Interviewer: The target is an HTH HARE-type domain-containing protein from Planctomycetota.

Target sequence: MAAKKTTRKTTTAKKEKLSQIQTAIRVLEKSKEPLNCQAMVEQMAKQRLWKSPGGKTPAATLYAAILRDIQKQGKHARFKKVDRGLFTLNR

Starting nanobody: QLQLVESGGGLVQAGGSLRLSCTASGSTYRMGWFRQGPGKEREFVAVISRDGSSKYYVDSVKGRFTISRDNAKNTLYLQMNSLKSEDTAVYYCAANKGEYQRLSSYWGKGTRVTVSS

Computed backbone of the complex, before any changes:
């Protein structure tokens, strides 16, 4: 059994509340379909799972964070791009 | 507003093939297929980009199913080969009208596929 996928997410030192990325993962887990960042942010706000600090543009911020995760993590990335601006989880 | 009509469902033996179609009443951005098996929740199957250049499939159908579209006819297709009993479901066409909408913004009524052993 290749059970390595659970050990990559053990950053617990600063966890008072979920980051935007962690909240996006939860939204994608529940959606059962690929989502764009605007849809993920709307679900986060609707469910009060995360709130953008300081009036920033949360969909654009999330998009950049997801792309950075995909580029940096390679095959270990938590997100998978299925089309322009459309993401699912890479389990 | 946007209407989607599926066709092509039916009864087929395991190992067989079936081709589903979905005609949209107007232009669409992304299109895709979902399915709902007996006693199960609706699940994502495949998505295709507006120009057909990008396609993505759930792992359980990859290599067996092919999604395609003909924009001149506003029609989406799903070619299903090597069918298994677990593919038995109502298949739903889904579409959106822009990059910022969910794929599942518009739905058809579904077409039933039954795969018998």

Designer: Every structure and effect on binding discussed here is computed, not measured.

Interviewer: Numbering each chain sequentially, what does the nanobody design p.Tyr56Gln + p.Glu99Ser + p.Ser104Arg do?

Designer: It comes out far behind in the prediction, with no reliable binding mode. In the parent, Tyr56 rests on target Lys80, Val82 and Thr88, Glu99 forms a salt bridge with target Arg84, and Ser104 hydrogen-bonds to target Glu33. Disturbing any of these could be responsible.

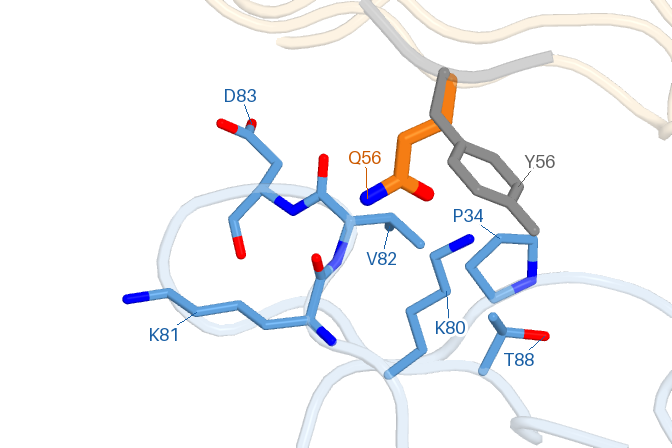
The p.Tyr56Gln replacement laid onto the parent's pose, with the old side chain gray, the new one orange and target residues, including Lys80, Val82 and Thr88, blue. The close-ups each come from a single predicted structure, whose polar contacts are dashed; the description keeps to bonds found in a majority of the models.

Interviewer: What about p.Ser54Phe + p.Tyr56Phe, around CDR2?

Designer: It is a poorer predicted binder, and its placement is uncertain. Both positions lose a hydroxyl, and Phe54 cannot reproduce serine's hydrogen bond to the backbone of target Val82.

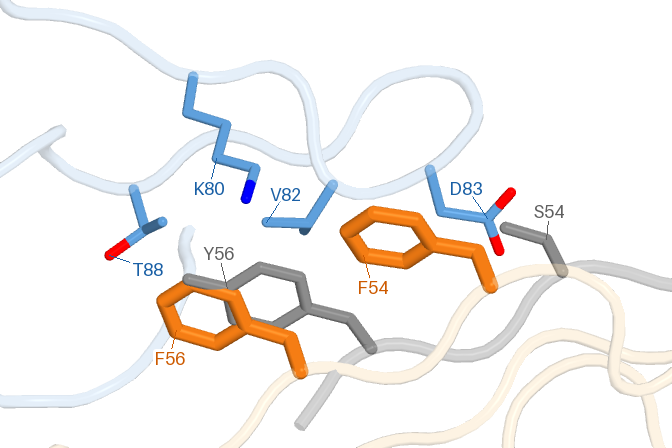
The p.Ser54Phe + p.Tyr56Phe replacements beside target Lys80, Val82, Asp83 and Thr88.

Interviewer: And p.Arg30Lys + p.Ser49Lys + p.Glu99Gly?

Designer: That is expected to hurt badly, and no convincing complex emerges. The parent's Arg30, in CDR1, pairs with target Asp83 and hydrogen-bonds to the backbone of target Arg84. Lysine keeps the charge but may miss that geometry, while Gly99 removes a salt bridge and Lys49 adds bulk.

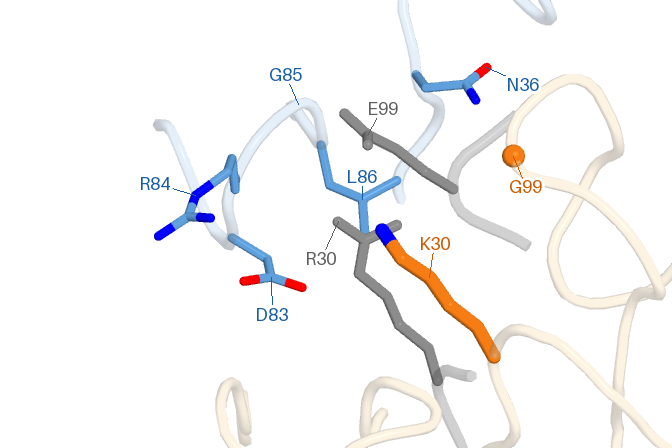
The p.Arg30Lys + p.Glu99Gly replacements near target Asn36, Asp83, Arg84 and Leu86.

Interviewer: How does p.Tyr56Phe + p.Glu99Trp fare?

Designer: It is about level with the parent in silico, so it is not kept. Phe56 still meets target Val82 and Thr88, and Trp99 lies against target Arg84. That packing may offset the loss of polar contacts at binder positions 54, 99 and 102.

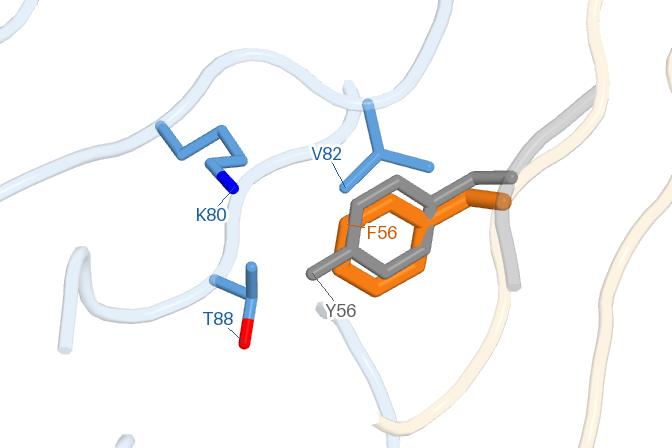
The p.Tyr56Phe replacement with target Lys80, Val82 and Thr88.

Interviewer: What happens with p.Ser54Phe + p.Arg102Val?

Designer: The predicted effect is strongly negative. The parent's Arg102, in CDR3, pairs with target Glu33 and leans on target Leu35. Valine cannot form that salt bridge, and Ser54's hydrogen bond goes too, but without a dependable pose the cause stays open.

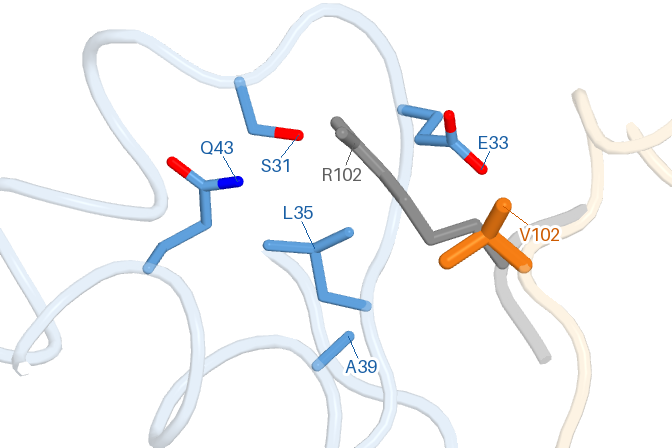
The p.Arg102Val replacement near target Glu33, Leu35 and Ala39.

Interviewer: And p.Arg50Ser + p.Tyr100Ser + p.Gln101Asp?

Designer: Predicted binding is essentially unchanged, and the parent stays. Binder positions 50 and 101 hardly engage the target, and position 100 holds target Asn36 through a backbone hydrogen bond that survives with serine. This may explain the tolerance, although Ser54's hydrogen bond is lost.

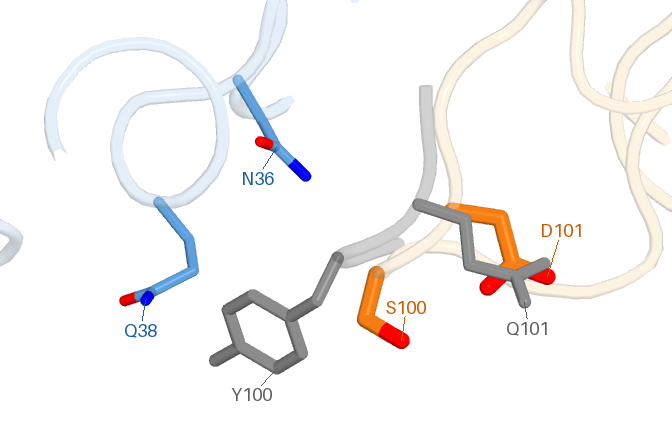
The p.Tyr100Ser + p.Gln101Asp replacements beside target Asn36 and Gln38.

Interviewer: What of p.Glu99Trp + p.Leu103Glu, both in CDR3?

Designer: It underperforms severely in silico and cannot be placed reliably. Binder Leu103 only grazes target Glu33, but a glutamate there could repel it. Since Trp99 is tolerated alongside Phe56, Glu103 is the likelier cause.

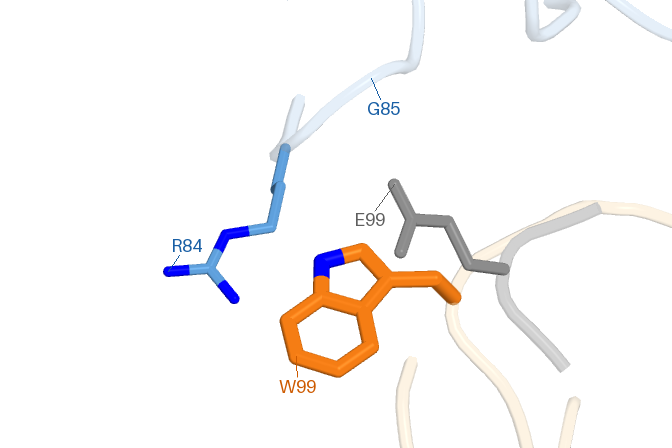
The p.Glu99Trp replacement with target Arg84 and Gly85.

Interviewer: How about p.Ser54Glu + p.Tyr56Val?

Designer: This is a much poorer predicted binder, with no settled orientation. Glu54 would bring negative charge near target Asp83, and Val56 probably covers less of the target's strands than an aromatic ring does.

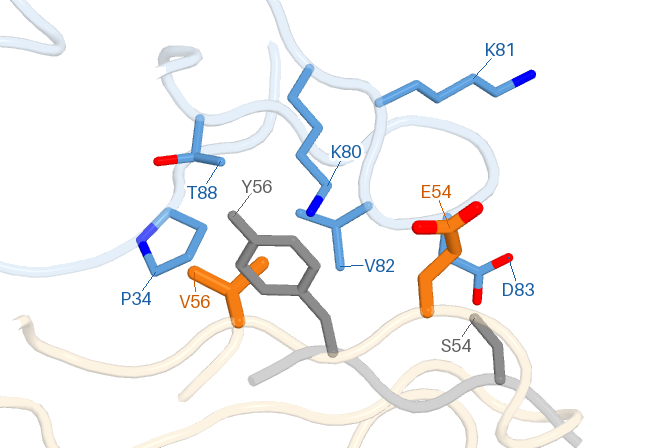
The p.Ser54Glu + p.Tyr56Val replacements near target Lys80, Val82, Asp83 and Thr88.

Interviewer: And p.Arg30Ile + p.Ser54His + p.Arg102Asn?

Designer: It falls far behind in the prediction and yields no trustworthy complex. Removing both arginines forfeits salt bridges to target Asp83 and Glu33, a plausible cost, though His54 may contribute.

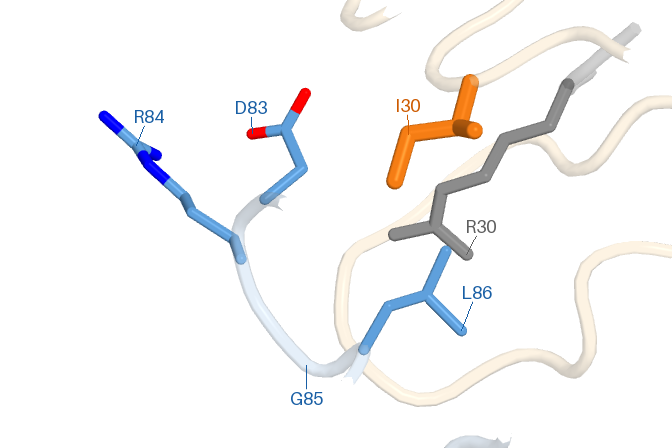
The p.Arg30Ile replacement beside target Asp83, Arg84 and Leu86.

Interviewer: What does p.Ser54Phe + p.Glu99Trp do?

Designer: It comes out far ahead in the prediction and becomes the parent. Phe54 nestles against target Val82, Asp83 and Leu86, a partly hydrophobic patch suited to a ring. Trp99 keeps the backbone hydrogen bond to target Asn36 and spreads its broad indole over target Tyr63, Arg84 and Gly85.

Binder Val47 and Val58 gain contacts with target Pro34 and Lys32, respectively, while binder Arg102 trades target Glu33 for Glu42. Neither replacement brings a gain in its earlier combinations, so the two may work together.

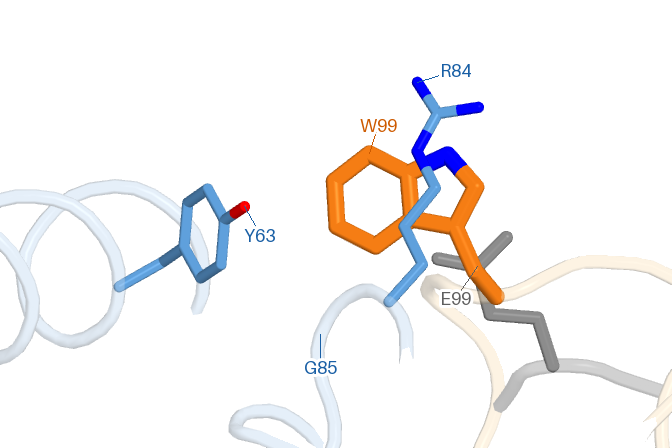
The p.Glu99Trp replacement with target Tyr63, Arg84 and Gly85.

Interviewer: From that parent, what about p.Tyr56Lys + p.Tyr100Phe?

Designer: It is expected to hurt considerably. Phe100 preserves the backbone bond to target Asn36, whereas Lys56 keeps target Pro34 but loses Thr88. A flexible, charged side chain may be a poor substitute for the ring, though neither replacement is seen alone.

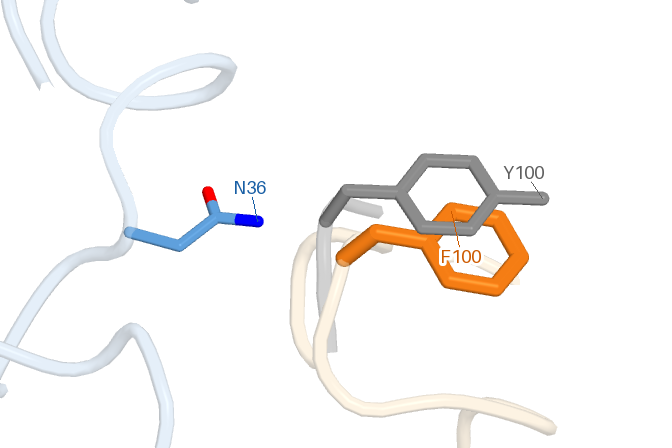
The p.Tyr100Phe replacement beside target Asn36.

Interviewer: And p.Phe54Ser + p.Trp99Glu + p.Ser105Asp?

Designer: The predicted effect is large and negative. The nanobody shifts, Ser54 offers a hydrogen bond to target Asp83 in place of ring packing, and Glu99 retains only the backbone bond to target Asn36. Binder position 105 has no consistent contact either way, which points toward the lost rings.

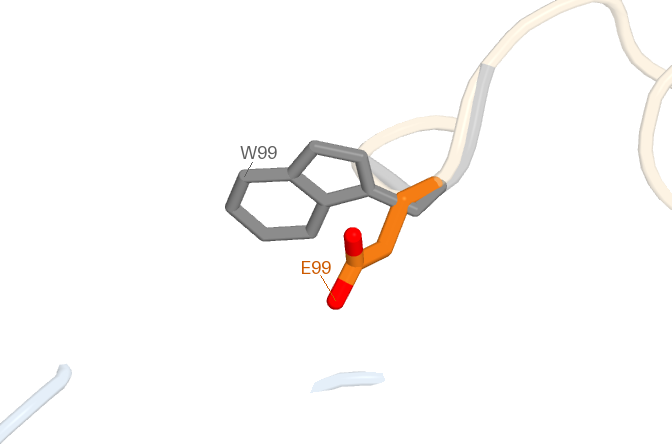
The p.Trp99Glu replacement, with the parent laid onto the new pose and no target residue close enough to draw.

Interviewer: How does p.Tyr56Phe + p.Tyr100Leu + p.Arg102Val fare?

Designer: It outperforms the parent in silico, and all three replacements carry forward. Phe56 stays on target Pro34 while losing Thr88, and Leu100 keeps the backbone bond to target Asn36. Val102 gives up arginine's salt bridge to target Glu42 and sits against Gln38 and Ala39 on the same helix. A compact nonpolar group may suit that surface in this pose, but the contacts do not single out a cause.

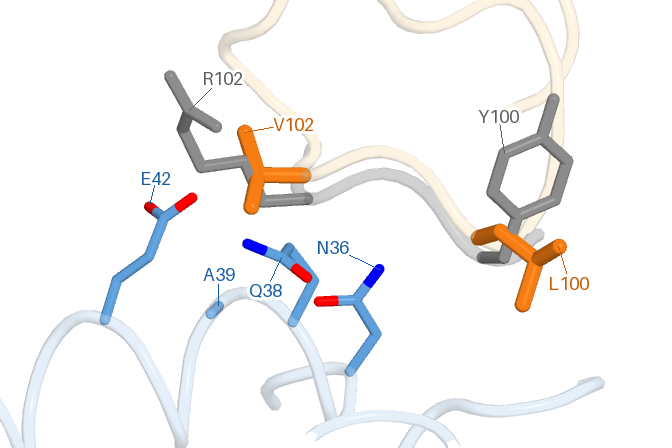
The p.Tyr100Leu + p.Arg102Val replacements near target Asn36, Gln38, Ala39 and Glu42.

Interviewer: What happens with p.Tyr29Pro + p.Arg30Tyr + p.Phe56Arg?

Designer: It is a far poorer predicted binder, lacking a credible pose. Tyr30 cannot form the salt bridge to target Asp83, Arg56 removes the ring on target Pro34, and Pro29 could distort CDR1.

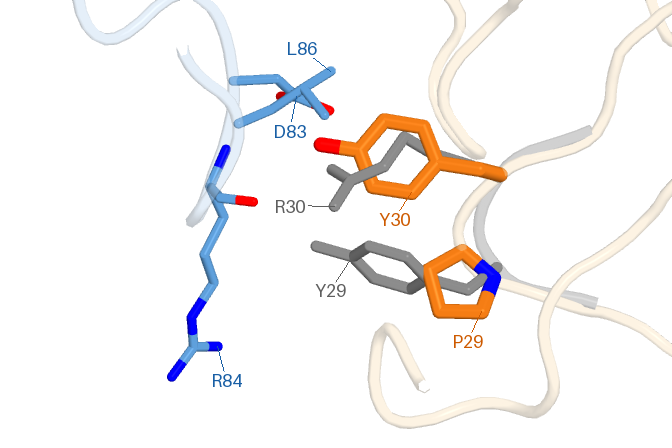
The p.Tyr29Pro + p.Arg30Tyr replacements laid onto the parent's pose, near target Asp83, Arg84 and Leu86.

Interviewer: And p.Phe54Ser + p.Trp99Glu + p.Val102Arg?

Designer: Restoring those starting residues is expected to hurt greatly. The pose moves and Arg102 regains target Glu33, but the packing at binder positions 54 and 99 disappears. The recovered salt bridge apparently cannot compensate.

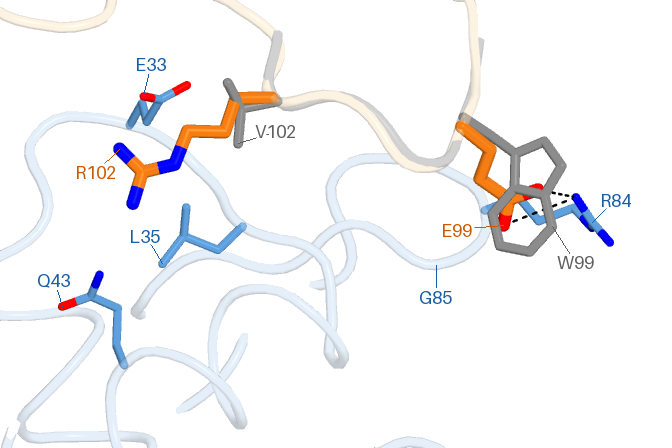
The p.Trp99Glu + p.Val102Arg replacements near target Glu33, Leu35 and Arg84, with the parent laid onto the new pose.

Interviewer: What about p.Arg30His + p.Phe54Ser + p.Leu100Ser?

Designer: It underperforms heavily in silico, and its docking is unresolved. Histidine is shorter than arginine and mostly neutral, and serine cannot cover what Phe54 does. Both probably loosen the hold around target Asp83 and Leu86.

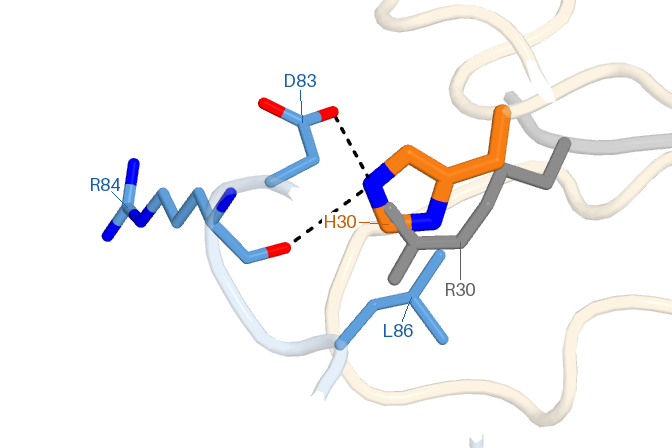
The p.Arg30His replacement with target Asp83, Arg84 and Leu86.

Interviewer: And p.Ser49Thr + p.Leu100Tyr?

Designer: It lands far behind in the prediction, with no clear binding mode. The contacts explain little: Ser49 only brushes target Asp83, and Tyr100 makes the backbone bond to target Asn36 in earlier parents. Crowding by threonine's extra methyl is one possibility.

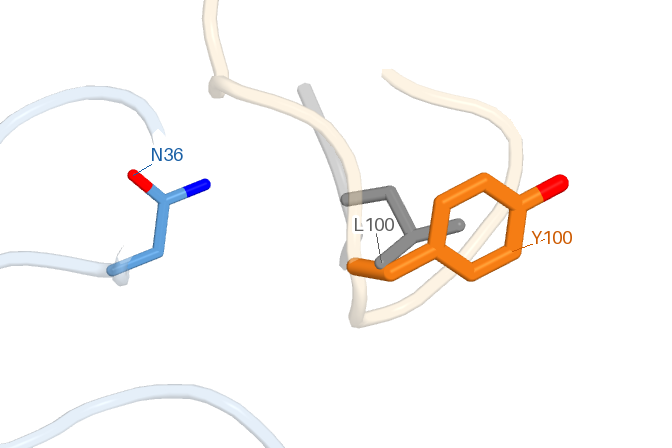
The p.Leu100Tyr replacement beside target Asn36.

Interviewer: How about p.Phe54Thr + p.Trp99Leu + p.Gln101Gly?

Designer: The predicted effect is sharply negative. Thr54 reaches only target Asp83, and Leu99 retains target Asn36 and Arg84 but loses Tyr63 and Gly85. Gly101 also drops a backbone bond to target Asn36. Smaller side chains seem to cover too little surface, and glycine may loosen the loop.

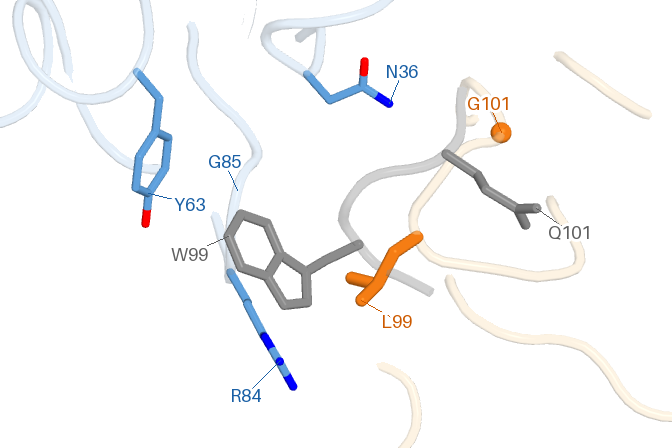
The p.Trp99Leu + p.Gln101Gly replacements near target Asn36, Tyr63, Arg84 and Gly85.

Interviewer: Which design is best overall?

Designer: The one carrying p.Ser54Phe + p.Tyr56Phe + p.Glu99Trp + p.Tyr100Leu + p.Arg102Val. It is a far better predicted binder than the start, with a confidently modelled interface.

Its sequence: QLQLVESGGGLVQAGGSLRLSCTASGSTYRMGWFRQGPGKEREFVAVISRDGSFKFYVDSVKGRFTISRDNAKNTLYLQMNSLKSEDTAVYYCAANKGWLQVLSSYWGKGTRVTVSS

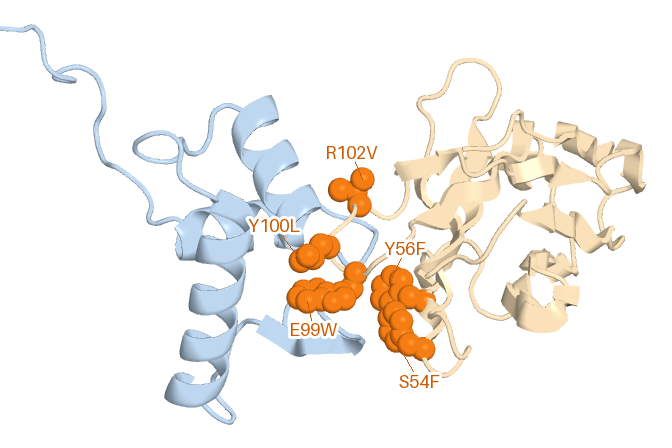
The whole final complex, with the target pale blue, the binder pale orange and side chains that differ from the start as orange spheres.

Interviewer: What does this target want from a binder?

Designer: The predictions favor a pair of large aromatics: Phe54 on target Pro34, Val82, Asp83 and Leu86, and Trp99 across target Tyr63, Arg84 and Gly85. They also favor keeping binder Arg30 paired with target Asp83, and the backbone hydrogen bonds between binder positions 99 to 101 and target Asn36. The side chain at 100 appears less constrained.

Around that core, the preferred model puts a ring at binder position 56 on target Pro34 and a compact Val102 on target Gln38 and Ala39. Framework Phe34 and Phe44 meet target Glu33, and framework Val58 meets target Lys32.

The predictions discourage shrinking the binder's aromatic pair, replacing Arg30, losing the ring at 56, enlarging Ser49 or placing acidic side chains near target Glu33 and Asp83. Each warning is an inference, because every design changes several residues at once.